# A nanobody against a DUF523 domain-containing protein

The binder covers a target surface made up of an alanine-rich helix, the short strand that follows it, nearby loops and the edges of other helices. The target is a DUF523 domain-containing protein from Pseudomonadota, possibly one domain of it. All structures and outcomes here are a model's predictions, plausible but untested by experiment.

Target sequence: MTRGRDGVADAVVRPRLLVSACLLGEQVRYDGRRLPVDPSIARWAAAGVVVSCCPEVAGGLPVPRPAAEIAADGAVRCRDGRNVSAPFRRGAEAALALCRRHAIRLALLQERSPSCGVSRIYDGSFSGRLVAGSGVTAALLRRHGIRVFGPHQLREVAQALQSEAG

Starting nanobody: QVQLQESGGGLVQPGGSLRLSCIASGRTSSIYFMGWFRQVPGKERTFVSGILWSGGITYYVNSVKGRFTISRDRAKNTVYLQMNSLKPEDTAVYYCAAGVINSAGYYWGQGTQVTVSS

Co-folded model of the target and the binder:
């Protein structure tokens, strides 16, 4: 059996958790910075349980890129007013497609991002003010029945992974 | 867009050692994970060891802990599997795998045969 570029990824260990790429220490943030990786996340990734996704990059946005926030009208805009809703929507759809391909029902996403923000996002004024809300990707995944966790909910993620291993 | 090239397999006696290498080429900047799997004819491919590319955290299945060591050289885009104290049950085709950000599945090498026989 030959191995293709997209891999025959039906090995015994299969992906069960979609994780924001920045939480894996990847240099995908708008500011180009890397974040420290929580030991629990690192262990899940090293065990082959994780699919890494950066929706903003999947949607065609570069690294680095101007910061964006969800505006009051629902559009995703950069500080200079440029509308980036389309790449954000494409990235959210790419994330959903990865979940569907791997039968993934759990996602661990970064907070405050206009794409991955789980429960808090910036208010669109570029003033550092946070409000309750979800990023474009987090909202789309929830609408399609995927359980979405933030980085402060690692115990809940571990519990959910154990329940699905059953 | 990522190509993996394995080397280092062969025939050894029980108790012997081999070192497998896997060089990644192409669009390697998005690799977040590399690992080794193995397959015995007639059975499913099974996970052996993995390494998180950014932080270097490793994982091993119980049957190889203490005998196998995975490591990486990020400058060379290479992952290694040092296999010590080899046993006949380690006989398999060993495959290198790479996980890439936003990719639908792993990229795989062609496999390298490891045979442990007395």
């Amino acid at each position: 059996m030959t191995r293709g570029r997209d891999g025959v990824a039906d090995a015994v260990v299969r992906p069960r958790l979609l994780v924001s790429a920045c939480l894996l220490g990847e240099q995908v943030r708008y500011d180009g910075r890397r974040l420290p990786v929580d030991p629990s996340i690192a262990r899940w990734a090293a065990a082959g349980v994780v699919v890494s996704c950066c929706p903003e990059v999947a949607g065609g946005l570069p690294v680095p890129r101007p910061a964006a926030e969800i505006a009051a009208d629902g559009a995703v805009r950069c500080r200079d007013g440029r509308n980036v809703s389309a790449p954000f929507r494409r990235g959210a759809e790419a994330a959903l497609a990865l979940c569907r391909r791997h039968a993934i029902r759990l996602a661990l996403l970064q907070e405050r991002s206009p794409s991955c923000g789980v429960s808090r996002i910036y208010d669109g004024s570029f003033s550092g003010r946070l409000v309750a809300g979800s990023g474009v990707t987090a909202a789309l995944l929830r609408r399609h029945g995927i359980r979405v966790f933030g980085p402060h909910q690692l115990r809940e993620v571990a519990q959910a992974l154990q329940s699905e291993a059953g | 867009q990522v190509q993996l090239q394995e080397s280092g397999g062969g025939l050894v006696q029980p108790g012997g050692s081999l070192r497998l290498s896997c060089i990644a080429s192409g669009r390697t900047s998005s690799i977040y994970f590399m690992g080794w799997f193995r397959q015995v004819p007639g059975k499913e491919r099974t996970f052996v060891s993995g390494i998180l590319w950014s932080g270097g955290i490793t994982y091993y299945v119980n049957s190889v802990k203490g005998r196998f060591t995975i490591s990486r050289d990020r400058a060379k885009n290479t992952v290694y599997l040092q296999m010590n104290s080899l046993k006949p049950e380690d006989t398999a085709v060993y495959y290198c795998a790479a996980g890439v950000i936003n990719s639908a599945g792993y990229y795989w090498g062609q496999g390298t045969q490891v045979t442990v026989s007395s």

Numbering is sequential along each chain, without an antibody scheme. Residues belong to the binder unless marked as the target's. Each round mutates the incumbent, the best design so far.

Round 1. Problem: Phe33 in CDR1 rests on target Ala46 and Gly48, and Tyr59 in CDR2 on target Ala46 and Ala47. What happens to predicted binding with F33N and Y59M? Solution: It improves, and both mutations carry forward. Asn33 hydrogen-bonds to the backbone of target Ala45. Met59 keeps the alanine contacts and also reaches target Asp6, Gly7 and Arg43. A flexible chain may fit better between helix and loop, but neither mutation can be credited alone.

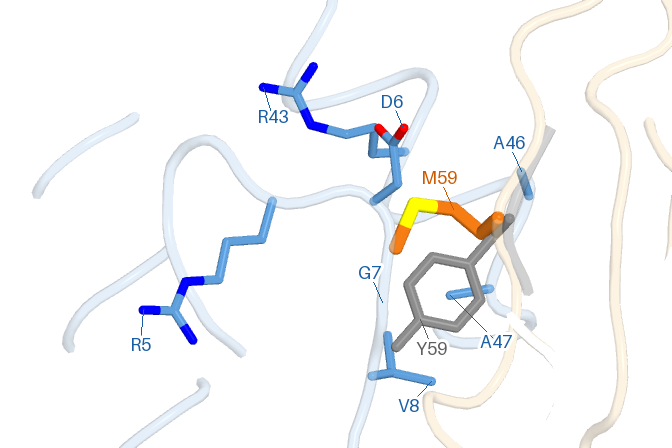
Y59M beside target Asp6, Gly7, Arg43, Ala46 and Ala47, with the old side chain gray, the new one orange and target residues blue. Throughout, dashed lines are the polar contacts of just the one model drawn; the text follows the consensus of the predictions, so the two can differ.

Round 2. Problem: Met59 spans the target's N-terminal loop and alanine-rich helix. Is the M59T variant a weaker or stronger partner in the model? Solution: Weaker, it appears. Thr59 hydrogen-bonds to the backbone of target Arg43 but gives up methionine's packing, probably because it is too short to bridge the two surfaces.

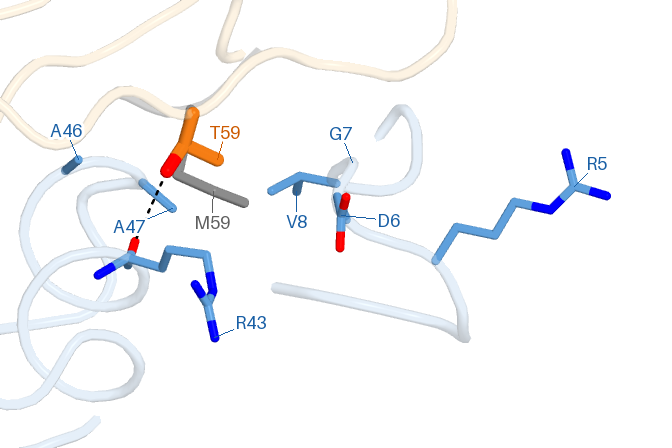
M59T with target Asp6, Gly7, Arg43, Ala46 and Ala47.

Round 3. Problem: Gly50 in CDR2 just grazes target Ala46. Is predicted binding enhanced by G50S? Solution: No, greatly diminished. Ser50 presses against that alanine, while Phe47 loses target Ala47 and other contacts rearrange. Even a small side chain may keep the helix from settling closely.

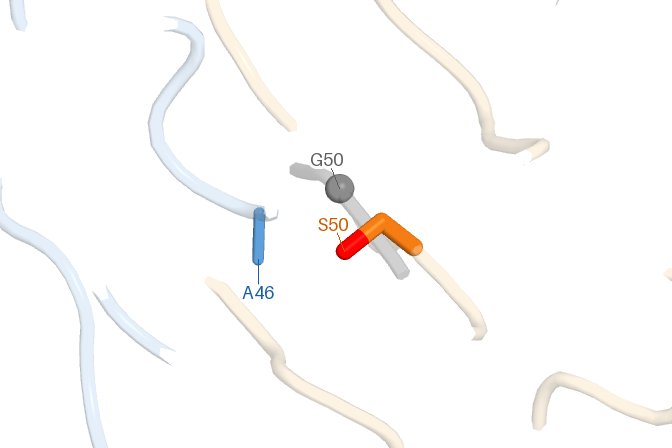
G50S next to target Ala46.

Round 4. Problem: Leu52 in CDR2 lies against target Val37 and Ala42. Does L52R retain, exceed or fall short of the incumbent's predicted binding? Solution: It falls far short, and the model cannot place the binder reliably. A long, charged side chain probably suits this nonpolar patch poorly.

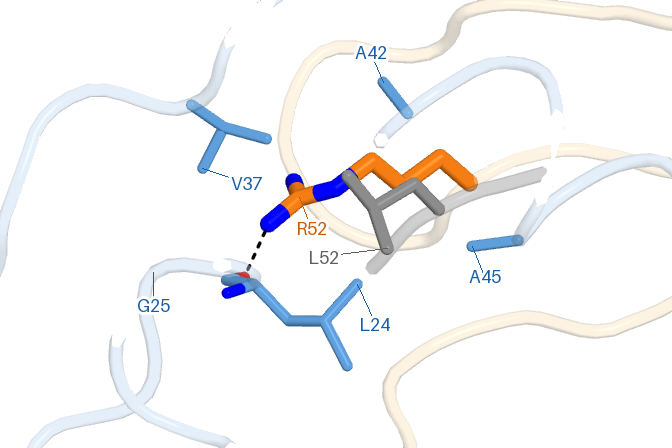
L52R among target Leu24, Val37, Ala42 and Ala45.

Round 5. Problem: Ser54 in CDR2 touches target Gly25. What happens to computed binding if we go with S54A? Solution: It is roughly unchanged, so the incumbent stays. Ala54 keeps the contact, suggesting that the serine hydroxyl contributes little.

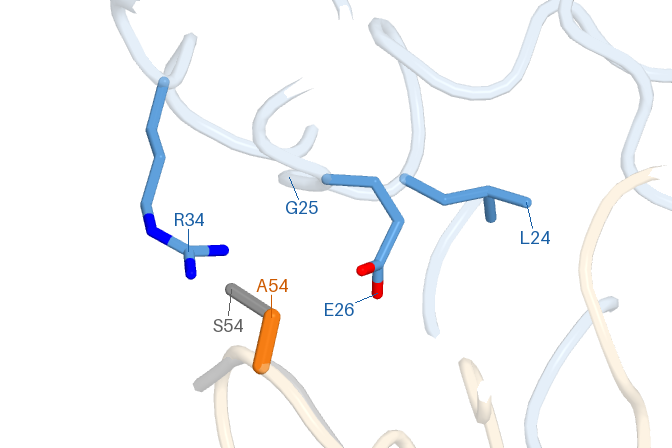
S54A near target Leu24, Gly25 and Glu26.

Round 6. Problem: Tyr106 in CDR3 sits against target Pro15 and Gly48 and hydrogen-bonds to the backbone of target Gly48 and Val50. Does the model make Y106L a weaker or stronger partner? Solution: Much weaker. Leu106 only brushes target Gly48. It lacks tyrosine's reach and hydroxyl, which likely explains the loss.

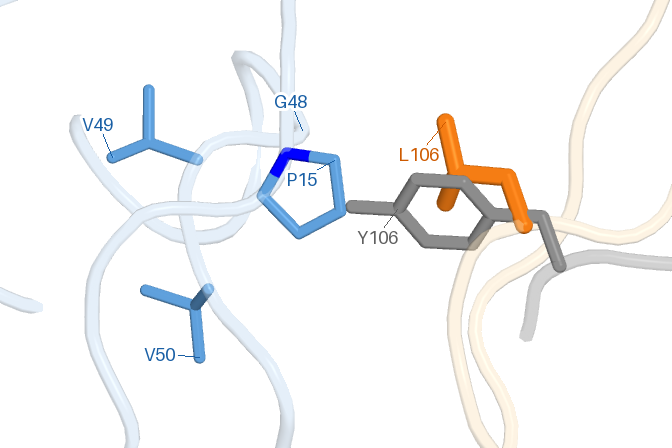
Y106L with target Pro15, Gly48 and Val50.

Round 7. Problem: Asn33 bonds to the backbone of target Ala45, and Met59 contacts target Asp6, Gly7, Arg43, Ala46 and Ala47. Do N33E and M59Y together enhance expected binding? Solution: No, it drops sharply, and no dependable arrangement emerges. The starting design accommodates Tyr59, so suspicion falls on Glu33, which cannot donate a hydrogen bond to a backbone carbonyl. The pair leaves that unproven.

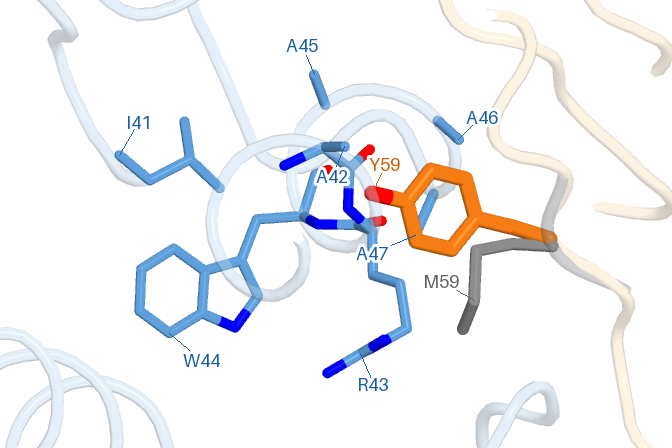
M59Y, laid onto the earlier design's pose, beside target Arg43, Ala46 and Ala47.

Round 8. Problem: Ile101 in CDR3 leans on target Ala21 and Glu26. Does I101N match, exceed or fall short of the incumbent in the model? Solution: It falls short. Asn101 trades that packing for a hydrogen bond to target Ser52, which apparently does not repay the lost nonpolar contact.

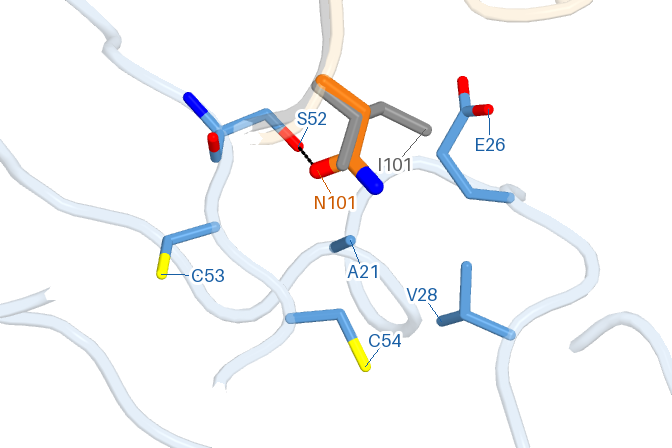
I101N among target Ala21, Glu26 and Ser52.

Round 9. Problem: Tyr32 in CDR1 contacts target Leu24, Glu26, Val51 and Ser52 and bonds to the backbone of target Val50 and Ser52. Asn33 bonds to target Ala45. What happens to predicted binding with Y32H and N33Q? Solution: It gets much weaker. Gln33 preserves its backbone bond, whereas His32 keeps only the packing against target Glu26 and Ser52. The shorter ring is the likelier cause, though neither mutation is tried alone.

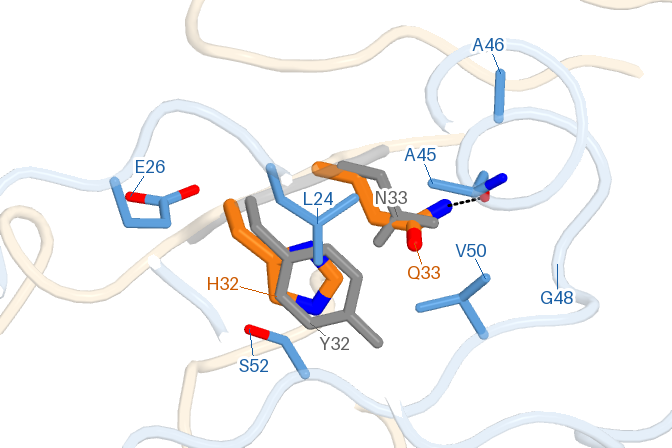
Y32H and N33Q with target Glu26, Ala45, Val50 and Ser52.

Round 10. Problem: Gly50 makes only slight contact with target Ala46. Is the G50F variant predicted to be a weaker or stronger partner? Solution: Far weaker, it appears. Phe50 meets target Ala45 and Ala46, but the binder shifts and Asn33 loses its backbone bond. Together with G50S, this suggests there is no room for a side chain here.

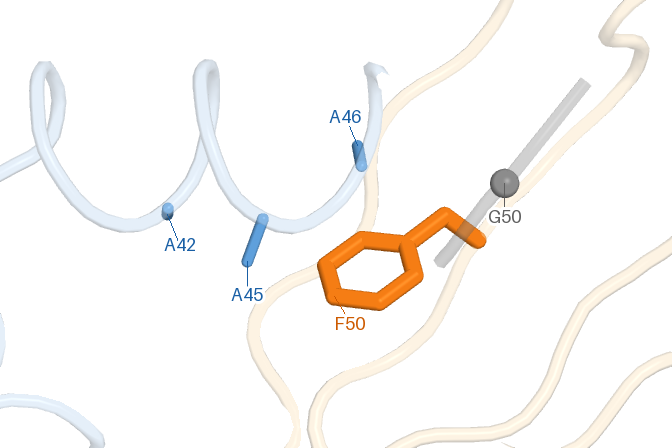
G50F beside target Ala42, Ala45 and Ala46.

Round 11. Problem: Ser54 rests against target Gly25. Is modelled binding enhanced by S54N? Solution: No, it is essentially unaltered, and serine stays. Asn54 hydrogen-bonds to target Glu26, a bond that may be worth little if water competes for both partners.

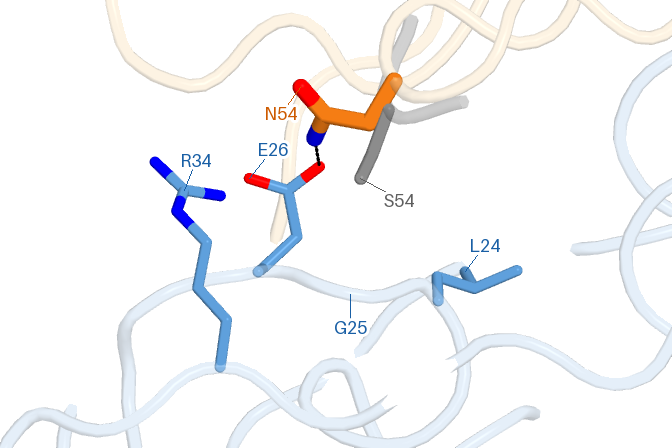
S54N near target Gly25, Glu26 and Arg34.

Round 12. Problem: Ser103 in CDR3 lightly touches target Val51 and Leu98. Does S103R retain, exceed or fall short of the incumbent's computed binding? Solution: It exceeds it and becomes the incumbent. Arg103 touches the same residues just as lightly. A backbone hydrogen bond to target His102 passes from Ala104 to Gly105, and Tyr32 loses some contacts. These changes do not explain the gain.

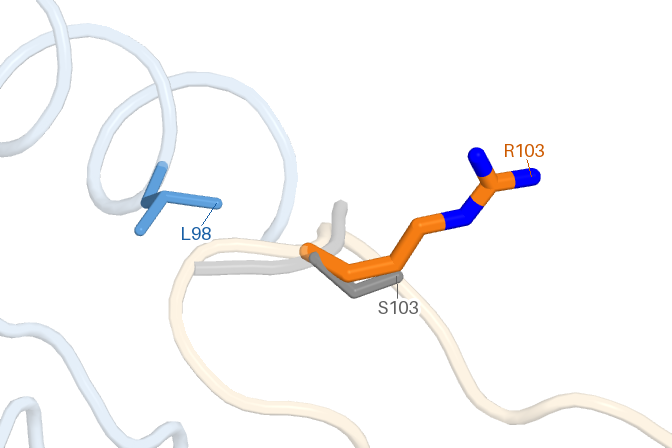
S103R next to target Leu98.

Round 13. Problem: Ile31 in CDR1 skims target Glu26, and Tyr106 bonds to the backbone of target Gly48. What happens to predicted binding if we go with I31P and Y106T? Solution: It gets far weaker, with no trustworthy placement of the binder. Threonine is probably too short to replace tyrosine, in keeping with Y106L, but proline could also distort CDR1.

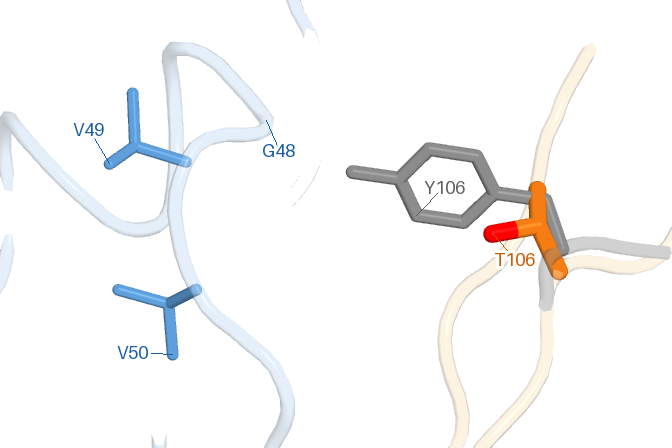
Y106T, laid onto the earlier design's pose, with target Gly48, Val49 and Val50.

Round 14. Problem: Gly55 in CDR2 has no consistent contact with the target. Is G55V a weaker or stronger partner in the model? Solution: Stronger, it appears, so the mutation is kept. Val55 packs against target Val37, and Leu52 gains contact with target Leu24 and Ala45. The valine plausibly extends the nonpolar cluster there.

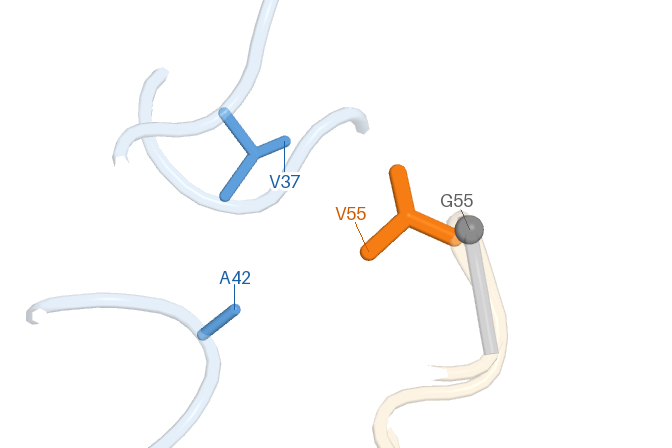
G55V beside target Val37 and Ala42.

Round 15. Problem: Leu52 nestles among target Leu24, Ala42 and Ala45. Asn102 in CDR3 pairs backbones with target Ser52, bonds to the backbone of target Cys54 and packs against target Cys54 and Ala58. Is predicted binding enhanced by L52Y and N102K? Solution: No, it is greatly diminished, and the complex has no reliable structure. Tyrosine may crowd leucine's niche, lysine may disrupt asparagine's bonding, or both.

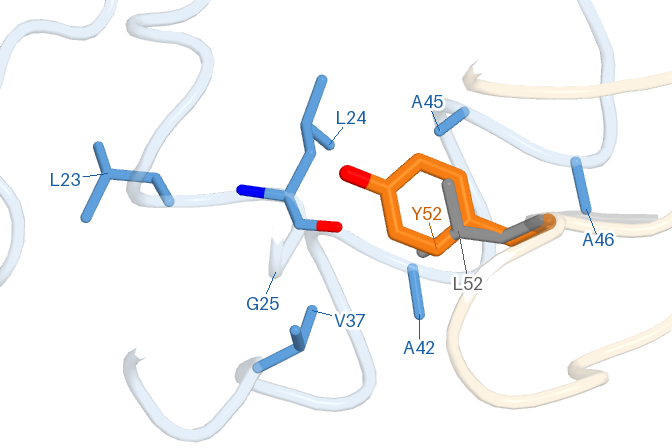
L52Y, laid onto the earlier design's pose, among target Leu24, Val37, Ala42 and Ala45.

The best design overall comes from round 14 and carries F33N, G55V, Y59M and S103R. It is predicted to bind far better than the starting nanobody, and the model is confident about its interface.

Final nanobody: QVQLQESGGGLVQPGGSLRLSCIASGRTSSIYNMGWFRQVPGKERTFVSGILWSVGITMYVNSVKGRFTISRDRAKNTVYLQMNSLKPEDTAVYYCAAGVINRAGYYWGQGTQVTVSS

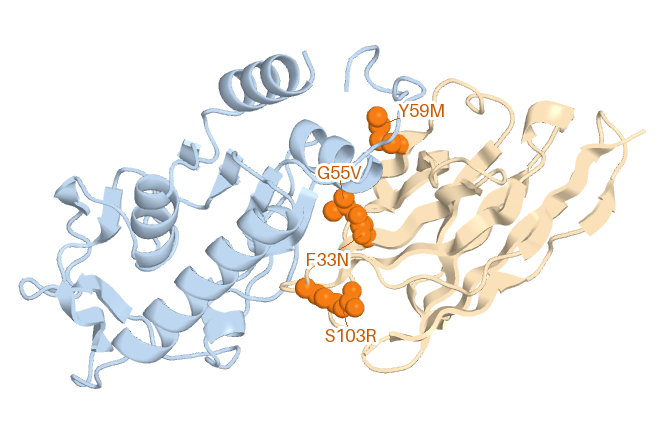
The whole final complex, with the target pale blue, the binder pale orange and side chains that differ from the start as orange spheres.

The predictions favor a binder that hydrogen-bonds to the target's backbone from Ala45 to Cys54. Tyrosines at 32 and 106 and asparagines at 33 and 102 do this, although only position 106 is tested alone. They also favor fitted nonpolar side chains: Leu52 and Val55 over target Leu24, Val37 and Ala42, a long, flexible Met59 between helix and N-terminal loop, and Ile101 beside the strand. Framework residues from Tyr60 to Lys65 add contacts with the N-terminal loop, including a salt bridge from Lys65 to target Asp6. Arginine is preferred to serine at 103 for unclear reasons, while position 54 accepts serine, alanine or asparagine.

The model disfavors adding a side chain at Gly50, putting a bulky charge at 52, shortening the tyrosines, and trading the packing at 59 or 101 for a hydrogen bond.